# Mutating an antibody against a DUF3263 domain-containing protein

Our target was a DUF3263 domain-containing protein from Nocardioides, possibly a single domain of it: MEAITEGLTEFDREILELERQWWKYPAAKESAIRERWDISATRYYQLLNVLIDRPEALEYDPMLVRRLHRVRDARRDRRSQDRALST

We started from this antibody Fv, with heavy and light chains each numbered sequentially: VH: EVQLVESGGGLVQPGGSLRLSCAASGFTFSGRRSTWVRQAPGKGLEWVSVILGGGNTYYADSVKGRFTISRHNSKNTLFLQMNSLRAEDTAVYYCARLLRSNDTYVWGQGTTVTVSS VL: DIQMTQSPSSLSASVGDRVTITCRASQSIASFLNWYQQKPGKAPKLLIFAASSLATGAPSRFSGSGSGTDFTLTISSLQPEDFATYYCQQTLDILRMTFGQGTKLEIK

Folding the sequences together gives this model.
């Protein structure tokens, strides 16, 4: 096992690559996720949420990961008073 | 009733080729993740290859460049083309196909590949 | 690749014993872990999926626990038909769903 590959799996990188794409409609993105990997949208976003908090993800694509943090933080701020942290 | 049946195993010389088949009944391979797993005599289970619902394929490093997974929807059959076979490829080969999104799989009973002079 | 390490490699036990087998992942796999039973000459049989969910047709004496990196398969009261080899498999990385090396359970 290489030291670089110990950070992110190939699946992790594919998830980040999908996030680089522009998605106008959420249903289209969720359909693409199911078609490509045969996983639910719920599972996908659980994976993404954990993935973007890893230092290795920031190193891999800093602009993307910072953007994804900003989107998540804005969403969390609107909901934070009545919600437990998502995993 | 869902079922997978592998075939195409046999004795082959090093450097040879063999194509394994996995026929499905009671469900289709189309649109679902499918995989080959092998087990060398007296050894553990080793993941070999996967084909995703959308058609993308991935391989273990030990077989990359020599093995090709494919799916033929009209025949409802999964294939593993094995080229440049080596003694260490000797194993029982199982096919498995995703049954539910919770990572439960249907497994076949296996087909034996023996690579020796 | 996510590495899966099982412990012990083998053990001997008597009918009626409580048996525990462990599996450790090299990184968190949340609860994306399957347990399989395999008897000589047979295909693996799913016992537990999602770390703790009992598969259809698996005996209730089997249970799974754990999340993250450390997982346990437990047989509450060992039966003669439970002598087999047990494998864990991570299912988080669907592109390379690696197995543990196996634990052989033998009759004492």
């Amino acid at each position: 096992m290489e030291a670089i590959t110990e950070g992110l799996t190939e699946f992790d990188r594919e998830i980040l690559e999908l996030e680089r794409q522009w998605w106008k409609y959420p249903a289209a993105k969720e359909s693409a996720i199911r078609e490509r990997w045969d996983i639910s949208a719920t599972r996908y976003y659980q994976l993404l949420n954990v993935l973007i908090d890893r230092p290795e993800a920031l190193e891999y694509d800093p602009m993307l990961v910072r953007r994804l943090h900003r989107v998540r933080d804005a969403r969390r701020d609107r909901r934070s008073q009545d919600r437990a942290l998502s995993t | 009733e869902v079922q997978l049946v592998e075939s195409g195993g046999g004795l082959v010389q090093p450097g040879g080729s063999l194509r394994l088949s996995c026929a499905a009944s009671g469900f289709t391979f189309s649109g679902r993740r499918s995989t080959w797993v092998r087990q060398a005599p007296g050894k553990g289970l080793e993941w070999v290859s996967v084909i995703l619902g959308g058609g993308n394929t991935y391989y273990a490093d030990s077989v990359k460049g020599r093995f090709t997974i494919s799916r033929h929807n009209s025949k409802n059959t999964l294939f593993l083309q094995m080229n440049s076979l080596r003694a260490e490829d000797t194993a029982v080969y199982y096919c498995a196909r995703l049954l539910r999104s919770n990572d439960t799989y249907v497994w076949g009973q296996g087909t034996t590949v023996t690579v020796s002079s | 690749d996510i590495q899966m390490t099982q412990s012990p490699s083998s053990l001997s036990a008597s009918v009626g014993d409580r048996v525990t087998i462990t599996c450790r992942a090299s990184q968190s796999i949340a609860s994306f872990l399957n347990w399989y039973q395999q008897k000589p000459g047979k295909a693996p049989k799913l016992l537990i999926f999602a770390a703790s969910s009992l598969a259809t047709g698996a005996p209730s004496r089997f249970s799974g626990s754990g999340s993250g990196t450390d997982f346990t398969l437990t047989i509450s009261s060992l039966q003669p038909e439970d002598f087999a080899t047990y494998y864990c498999q991570q299912t988080l990385d669907i592109l390379r769903m690696t197995f543990g090396q196996g634990t052989k359970l033998e009759i004492k």

Every structure and every verdict on binding here came from computation, not from experiment.

## Heavy G31N

Let's begin in CDR-H1, where heavy Gly31, which only grazed the target's Asp38, became asparagine. The mutant ranked level with the starting design, which remained our reference, the best design so far. Asn31 came no further into contact, so the added amide probably had little to do.

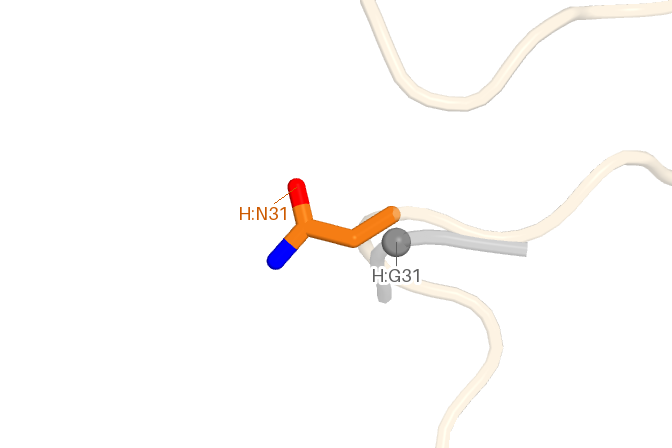
Heavy G31N, with the old side chain gray and the new one orange; target residues, blue in other close-ups, are too distant to be drawn. In every panel, a dashed line is a polar contact in that particular model; only those that persist from model to model count as bonds in the text.

## Heavy G54S

Over in CDR-H2, heavy Gly54 shared a backbone hydrogen bond with target Glu35. Serine here was predicted to leave binding about the same, and was not kept. Ser54 rested against target Arg36 but lacked the hydrogen bond, perhaps an even trade.

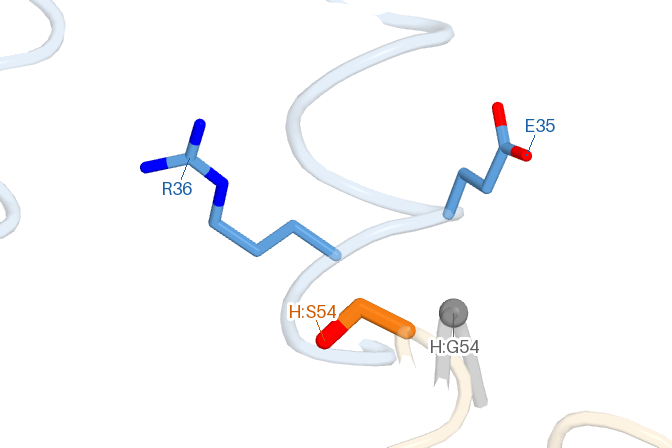
Heavy G54S beside target Glu35 and Arg36.

## Heavy L52W

In the same loop, tryptophan replaced heavy Leu52, which brushed the target's Arg36 and Trp37. This mutant ranked far lower. Trp52 could not be placed reliably, so we had no contacts to interpret, although its double ring may have been too bulky.

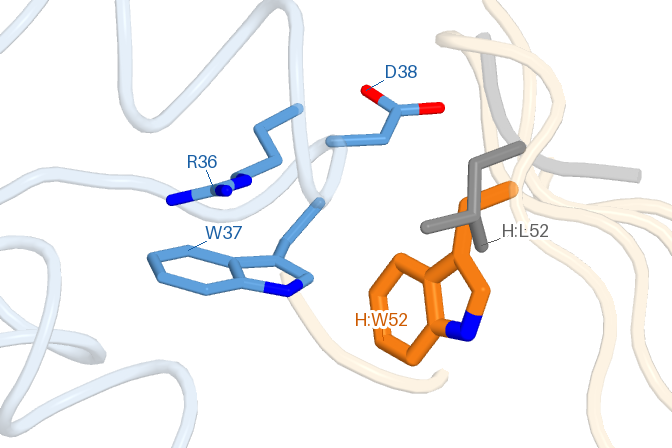
Heavy L52W with target Arg36, Trp37 and Asp38.

## Light L92Y

Now to CDR-L3, where light Leu92 lay against Leu47 on a target helix. The mutation to tyrosine was predicted to strengthen binding, and this mutant became the reference. Tyr92 kept Leu47 and also reached target Val50. Its ring likely covered more of that hydrophobic patch than leucine could.

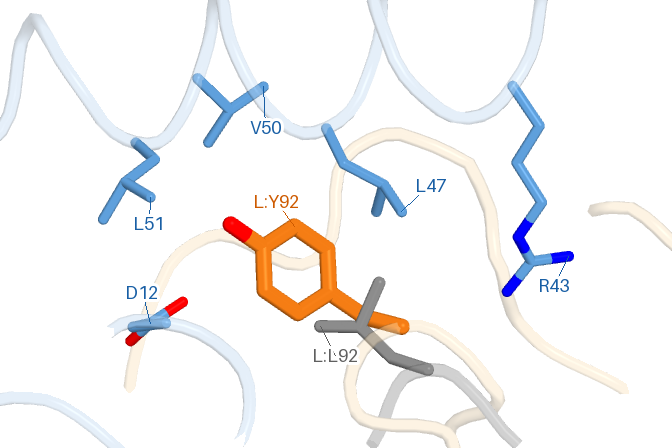
Light L92Y among target Asp12, Arg43, Leu47, Val50 and Leu51.

## Light T91S

Next door, light Thr91 hydrogen-bonded to target Arg43 through its backbone. Trimming it to serine made no real difference to expected affinity, and threonine stayed. Contacts slipped between heavy Arg32 and target Asp38, and between light Asp93 and target Thr9. The hydrogen bond survived, however, presumably because it did not need threonine's methyl group.

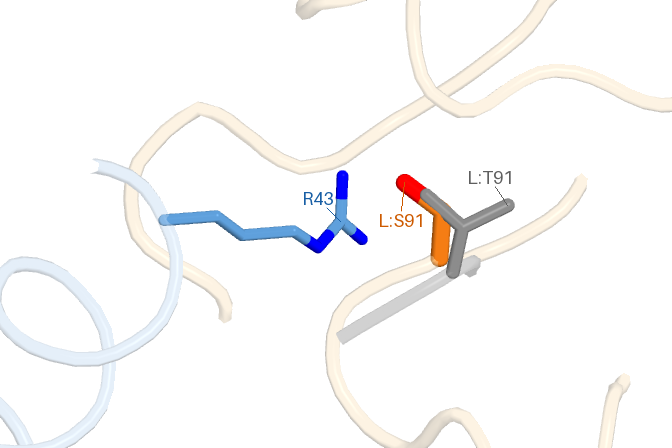
Light T91S next to target Arg43.

## Light I94F

Light Ile94, also in CDR-L3, nestled against the target's Phe11 and Trp37. What would phenylalanine do among those rings? It was predicted to diminish binding sharply. Phe94 held both partners and added target Ile39, while light Tyr92 and Asp93 picked up Phe11. But heavy Arg32 and Arg33 lost contacts with target Asp38, and light Asp93 left target Thr9. The larger side chain may have nudged the antibody out of position.

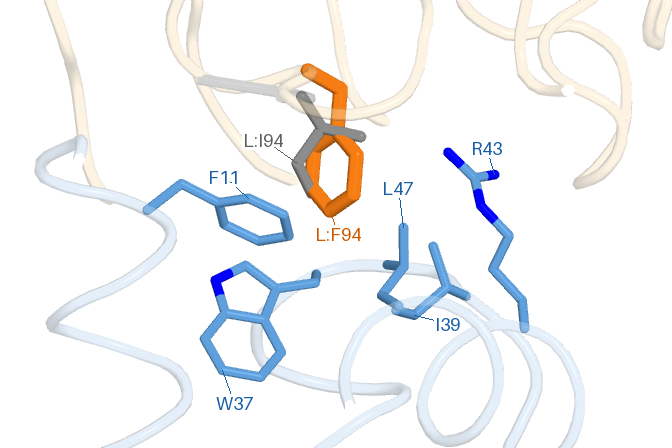
Light I94F amid target Phe11, Trp37, Ile39, Arg43 and Leu47.

## Light D93Y

One position back, light Asp93, which leaned on Thr9 in a target loop, became tyrosine. The mutant ranked far below the reference. Tyr93 touched both Thr9 and target Phe11, and packing against target Asp38 passed from heavy Arg32 to heavy Arg33. Those contacts did not explain so large a drop.

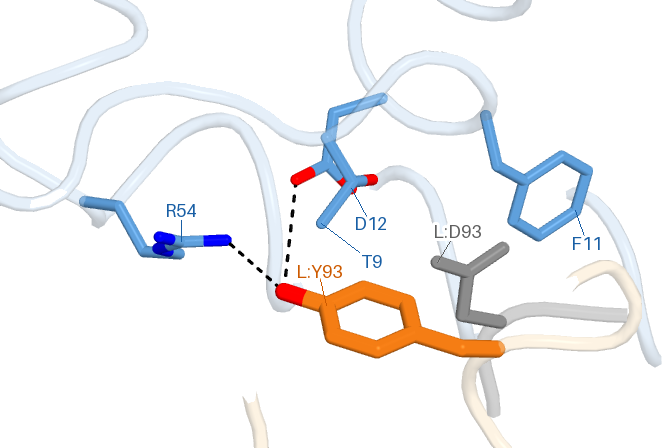
Light D93Y with target Thr9, Phe11, Asp12 and Arg54.

## Heavy N56Q

Back in CDR-H2, heavy Asn56 made only glancing contact with target Arg36. Lengthening it to glutamine left the ranking essentially unchanged, so the reference stood. Gln56 was just as peripheral, which suggested that neither amide contributed much.

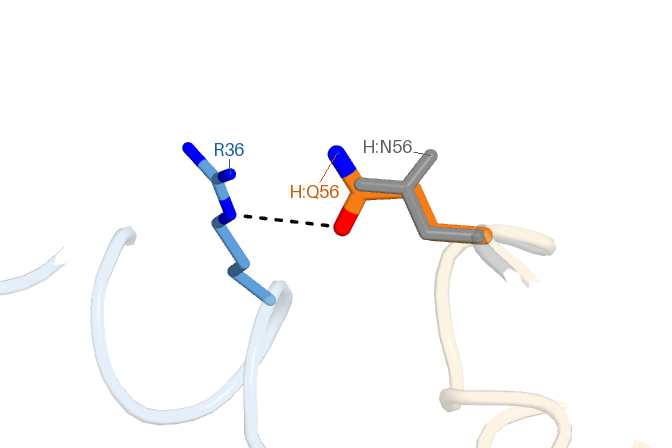
Heavy N56Q near target Arg36.

## Heavy R32K

Heavy Arg32 in CDR-H1 pressed against target Asp38 and formed a salt bridge with it. With lysine there, predicted binding held steady, and arginine was retained. Lys32 kept the positive charge but hardly reached Asp38, so that salt bridge was probably dispensable.

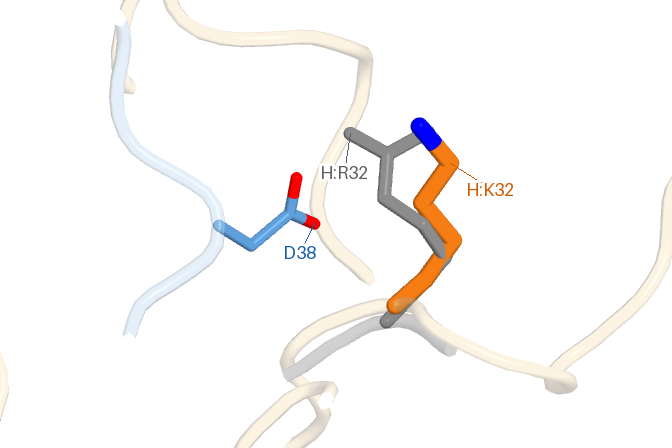
Heavy R32K alongside target Asp38.

## Heavy L52F with light Y92V and L95F

Here three mutations came together. Phenylalanine replaced heavy Leu52, at the fringe of target Arg36 and Trp37. Valine replaced light Tyr92, which covered target Leu47 and Val50, and phenylalanine replaced light Leu95, which met target Glu10 and Phe11 from CDR-L3.

The combination ranked on a par with the reference and was set aside. Heavy Phe52 engaged Trp37, light Phe95 added target Glu14 and Trp37, and light Thr91 gained a hydrogen bond to target Arg43. Light Val92, though, lost Val50. Gains and losses may have cancelled, but this mutant could not separate them.

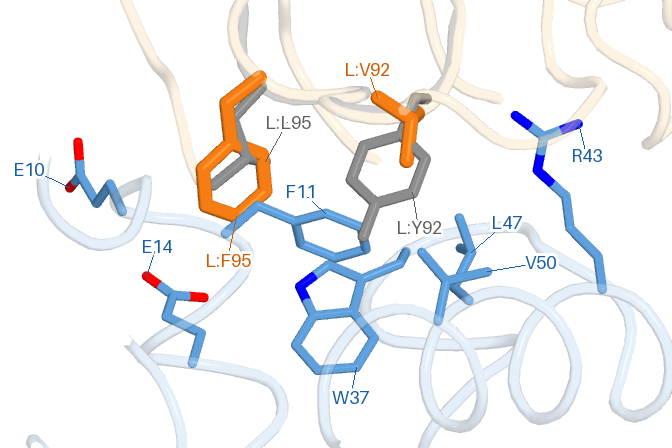
Light L95F and Y92V with target Glu10, Phe11, Glu14, Trp37, Arg43, Leu47 and Val50.

## Heavy G54D

In the current reference, heavy Gly54 only skimmed target Glu35 and Arg36. Aspartate in its place was expected neither to enhance nor to reduce affinity appreciably, and glycine stayed. Yet Asp54 made a backbone hydrogen bond with Glu35 and settled against Arg36 in a salt bridge. Perhaps pairing those charges only repaid the cost of taking them out of water.

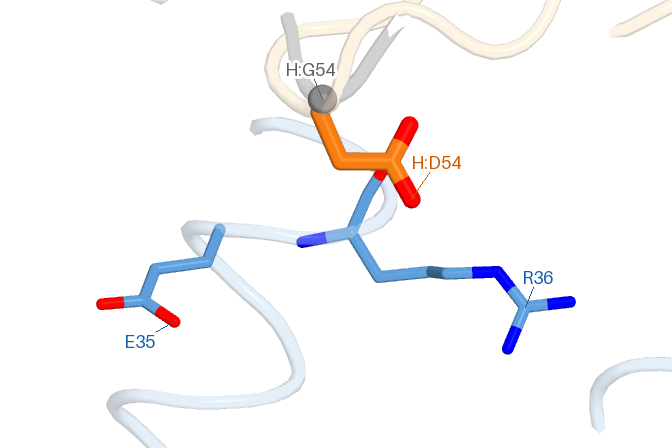
Heavy G54D beside target Glu35 and Arg36.

## Heavy L98D and S101D with light L95F

Turn now to CDR-H3, where heavy Leu98 rested on target Asp38 and heavy Ser101 scarcely met target Arg43. Both became aspartate, while light Leu95, against target Glu10 and Phe11, became phenylalanine. Together the mutations were predicted to boost binding, and all three entered the reference.

Heavy Asp101 formed a salt bridge with Arg43, touched target Ile39, and hydrogen-bonded to the backbone and side chain of target Ser40. Heavy Asp98 only approached Arg43. Light Phe95 extended its contacts to target Glu14 and Trp37, and heavy Arg33, Leu52 and Gly54 gained contacts too. Negative charge around the arginine and broader aromatic packing were both plausible causes, but we could not credit any single mutation.

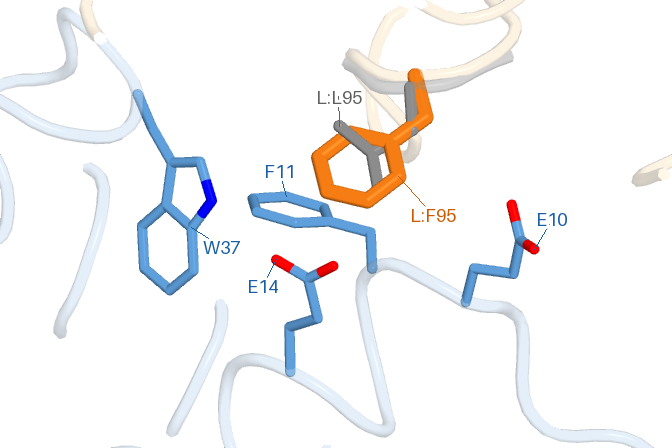
Light L95F with target Glu10, Phe11, Glu14 and Trp37.

## Heavy G54A

By now, heavy Gly54 made backbone hydrogen bonds with target Glu35 and Arg36. The alanine mutant ranked about the same and was not carried forward. Ala54 preserved those bonds and added packing on Arg36. As with serine and aspartate, a small side chain seemed tolerated but unnecessary.

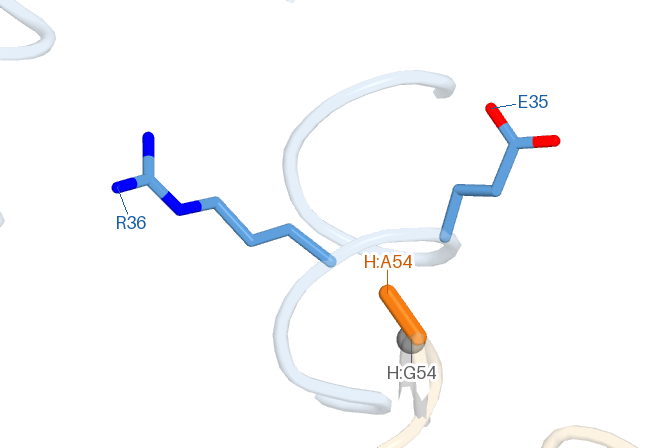
Heavy G54A next to target Glu35 and Arg36.

## Light A30G

In CDR-L1, light Ala30, in faint contact with target Val50, became glycine. This mutation was expected to enhance affinity, giving us a new reference. Gly30 itself remained marginal, but look at its surroundings. Light Gln27 gained a hydrogen bond to target Asp12, light Tyr92 reached target Phe11, and light Asp93 moved from target Thr9 to Phe11. Removing the methyl group, or freeing the backbone, may have let both light-chain loops settle closer.

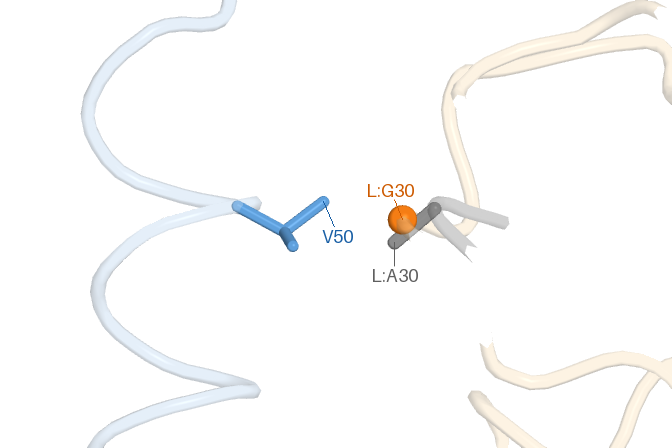
Light A30G near target Val50.

## Light Y92V

Light Tyr92 now spanned target Phe11, Asp12, Leu47 and Val50, with a hydrogen bond to Asp12. Valine, this time on its own, was predicted to weaken binding. Val92 retained only Leu47. Although light Phe32 picked up Val50, light Gln27 lost its bond to Asp12 and light Asp93 returned to target Thr9. Valine was probably too short to bridge the site, and it may likewise have masked gains in the earlier combination.

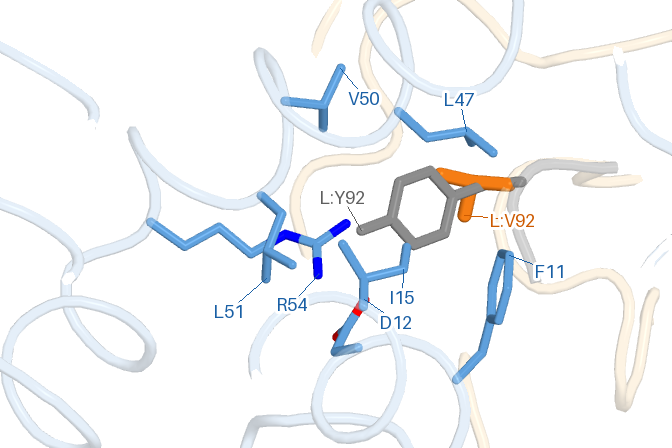
Light Y92V among target Phe11, Asp12, Ile15, Leu47, Val50, Leu51 and Arg54.

## Heavy D98E with light T91Y and Y92M

In this reference, target Arg43 formed a salt bridge with heavy Asp98 and a hydrogen bond with the backbone of light Thr91. Those two antibody residues became glutamate and tyrosine, respectively, while methionine replaced light Tyr92 over target Phe11, Asp12, Leu47 and Val50. The set was expected to reduce affinity greatly.

Heavy Glu98 and light Tyr91 preserved the bonds to Arg43, and Tyr91 also leaned on it, but light Met92 kept only Leu47 and Val50. New polar contacts reached target Arg34 and Arg54, while the heavy chain lost packing along target Trp37, Asp38 and Ile39. Crowding near Arg43, the missing Tyr92 ring, or both could have been responsible.

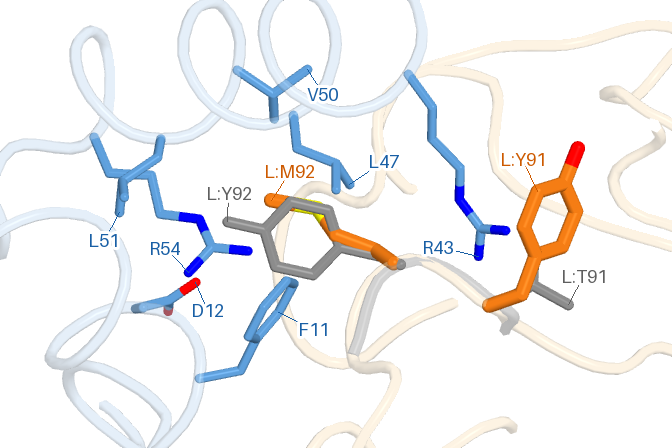
Light Y92M and T91Y with target Phe11, Asp12, Arg43, Leu47, Val50, Leu51 and Arg54.

## Light G30F

Light Gly30, just within reach of target Val50, was exchanged for phenylalanine. The prediction was for much weaker binding. Phe30 sat against Val50, but light Tyr92 lost both Val50 and target Phe11, and light Gln27 let go of target Asp12. The new ring apparently competed for space that Tyr92 had used, consistent with glycine outranking alanine here.

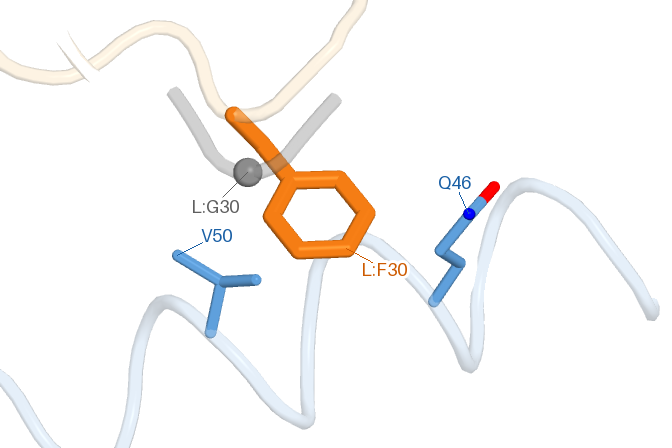
Light G30F beside target Gln46 and Val50.

## Heavy L98D and S101D with light A30G, L92Y and L95F

The best design overall carried these five mutations and ranked far higher than the start, with a confidently predicted interface: VH: EVQLVESGGGLVQPGGSLRLSCAASGFTFSGRRSTWVRQAPGKGLEWVSVILGGGNTYYADSVKGRFTISRHNSKNTLFLQMNSLRAEDTAVYYCARDLRDNDTYVWGQGTTVTVSS VL: DIQMTQSPSSLSASVGDRVTITCRASQSIGSFLNWYQQKPGKAPKLLIFAASSLATGAPSRFSGSGSGTDFTLTISSLQPEDFATYYCQQTYDIFRMTFGQGTKLEIK

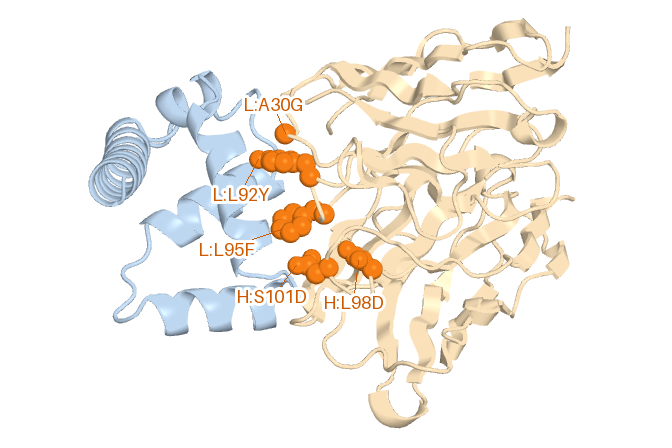
The whole final complex, with the target pale blue, the antibody pale orange and side chains that differ from the start as orange spheres.

So what did this target want from a binder? The predictions favored short acidic side chains around target Arg43, supplied by heavy Asp98, Asp101 and the original Asp103, with Asp101 also bonding to target Ser40. Over the target's Phe11, Trp37, Leu47 and Val50, they favored a fitted hydrophobic surface: tyrosine at light 92, isoleucine at light 94 and phenylalanine at light 95, with a tiny glycine nearby at light 30. Of these mutations, only L92Y and A30G were tested alone.

Heavy Arg33 and the CDR-H2 backbone held the target's main chain from Glu35 to Asp38, while modest changes at heavy 31, 32, 54 and 56 mattered little. The predictions disfavored shrinking light Tyr92 to valine and, more strongly, placing tryptophan at heavy 52, phenylalanine at light 30 or 94, or tyrosine at light 93. Each of those light-chain rings added contact of its own, yet its mutant ranked far lower, so judge a larger side chain by what happens across the whole interface.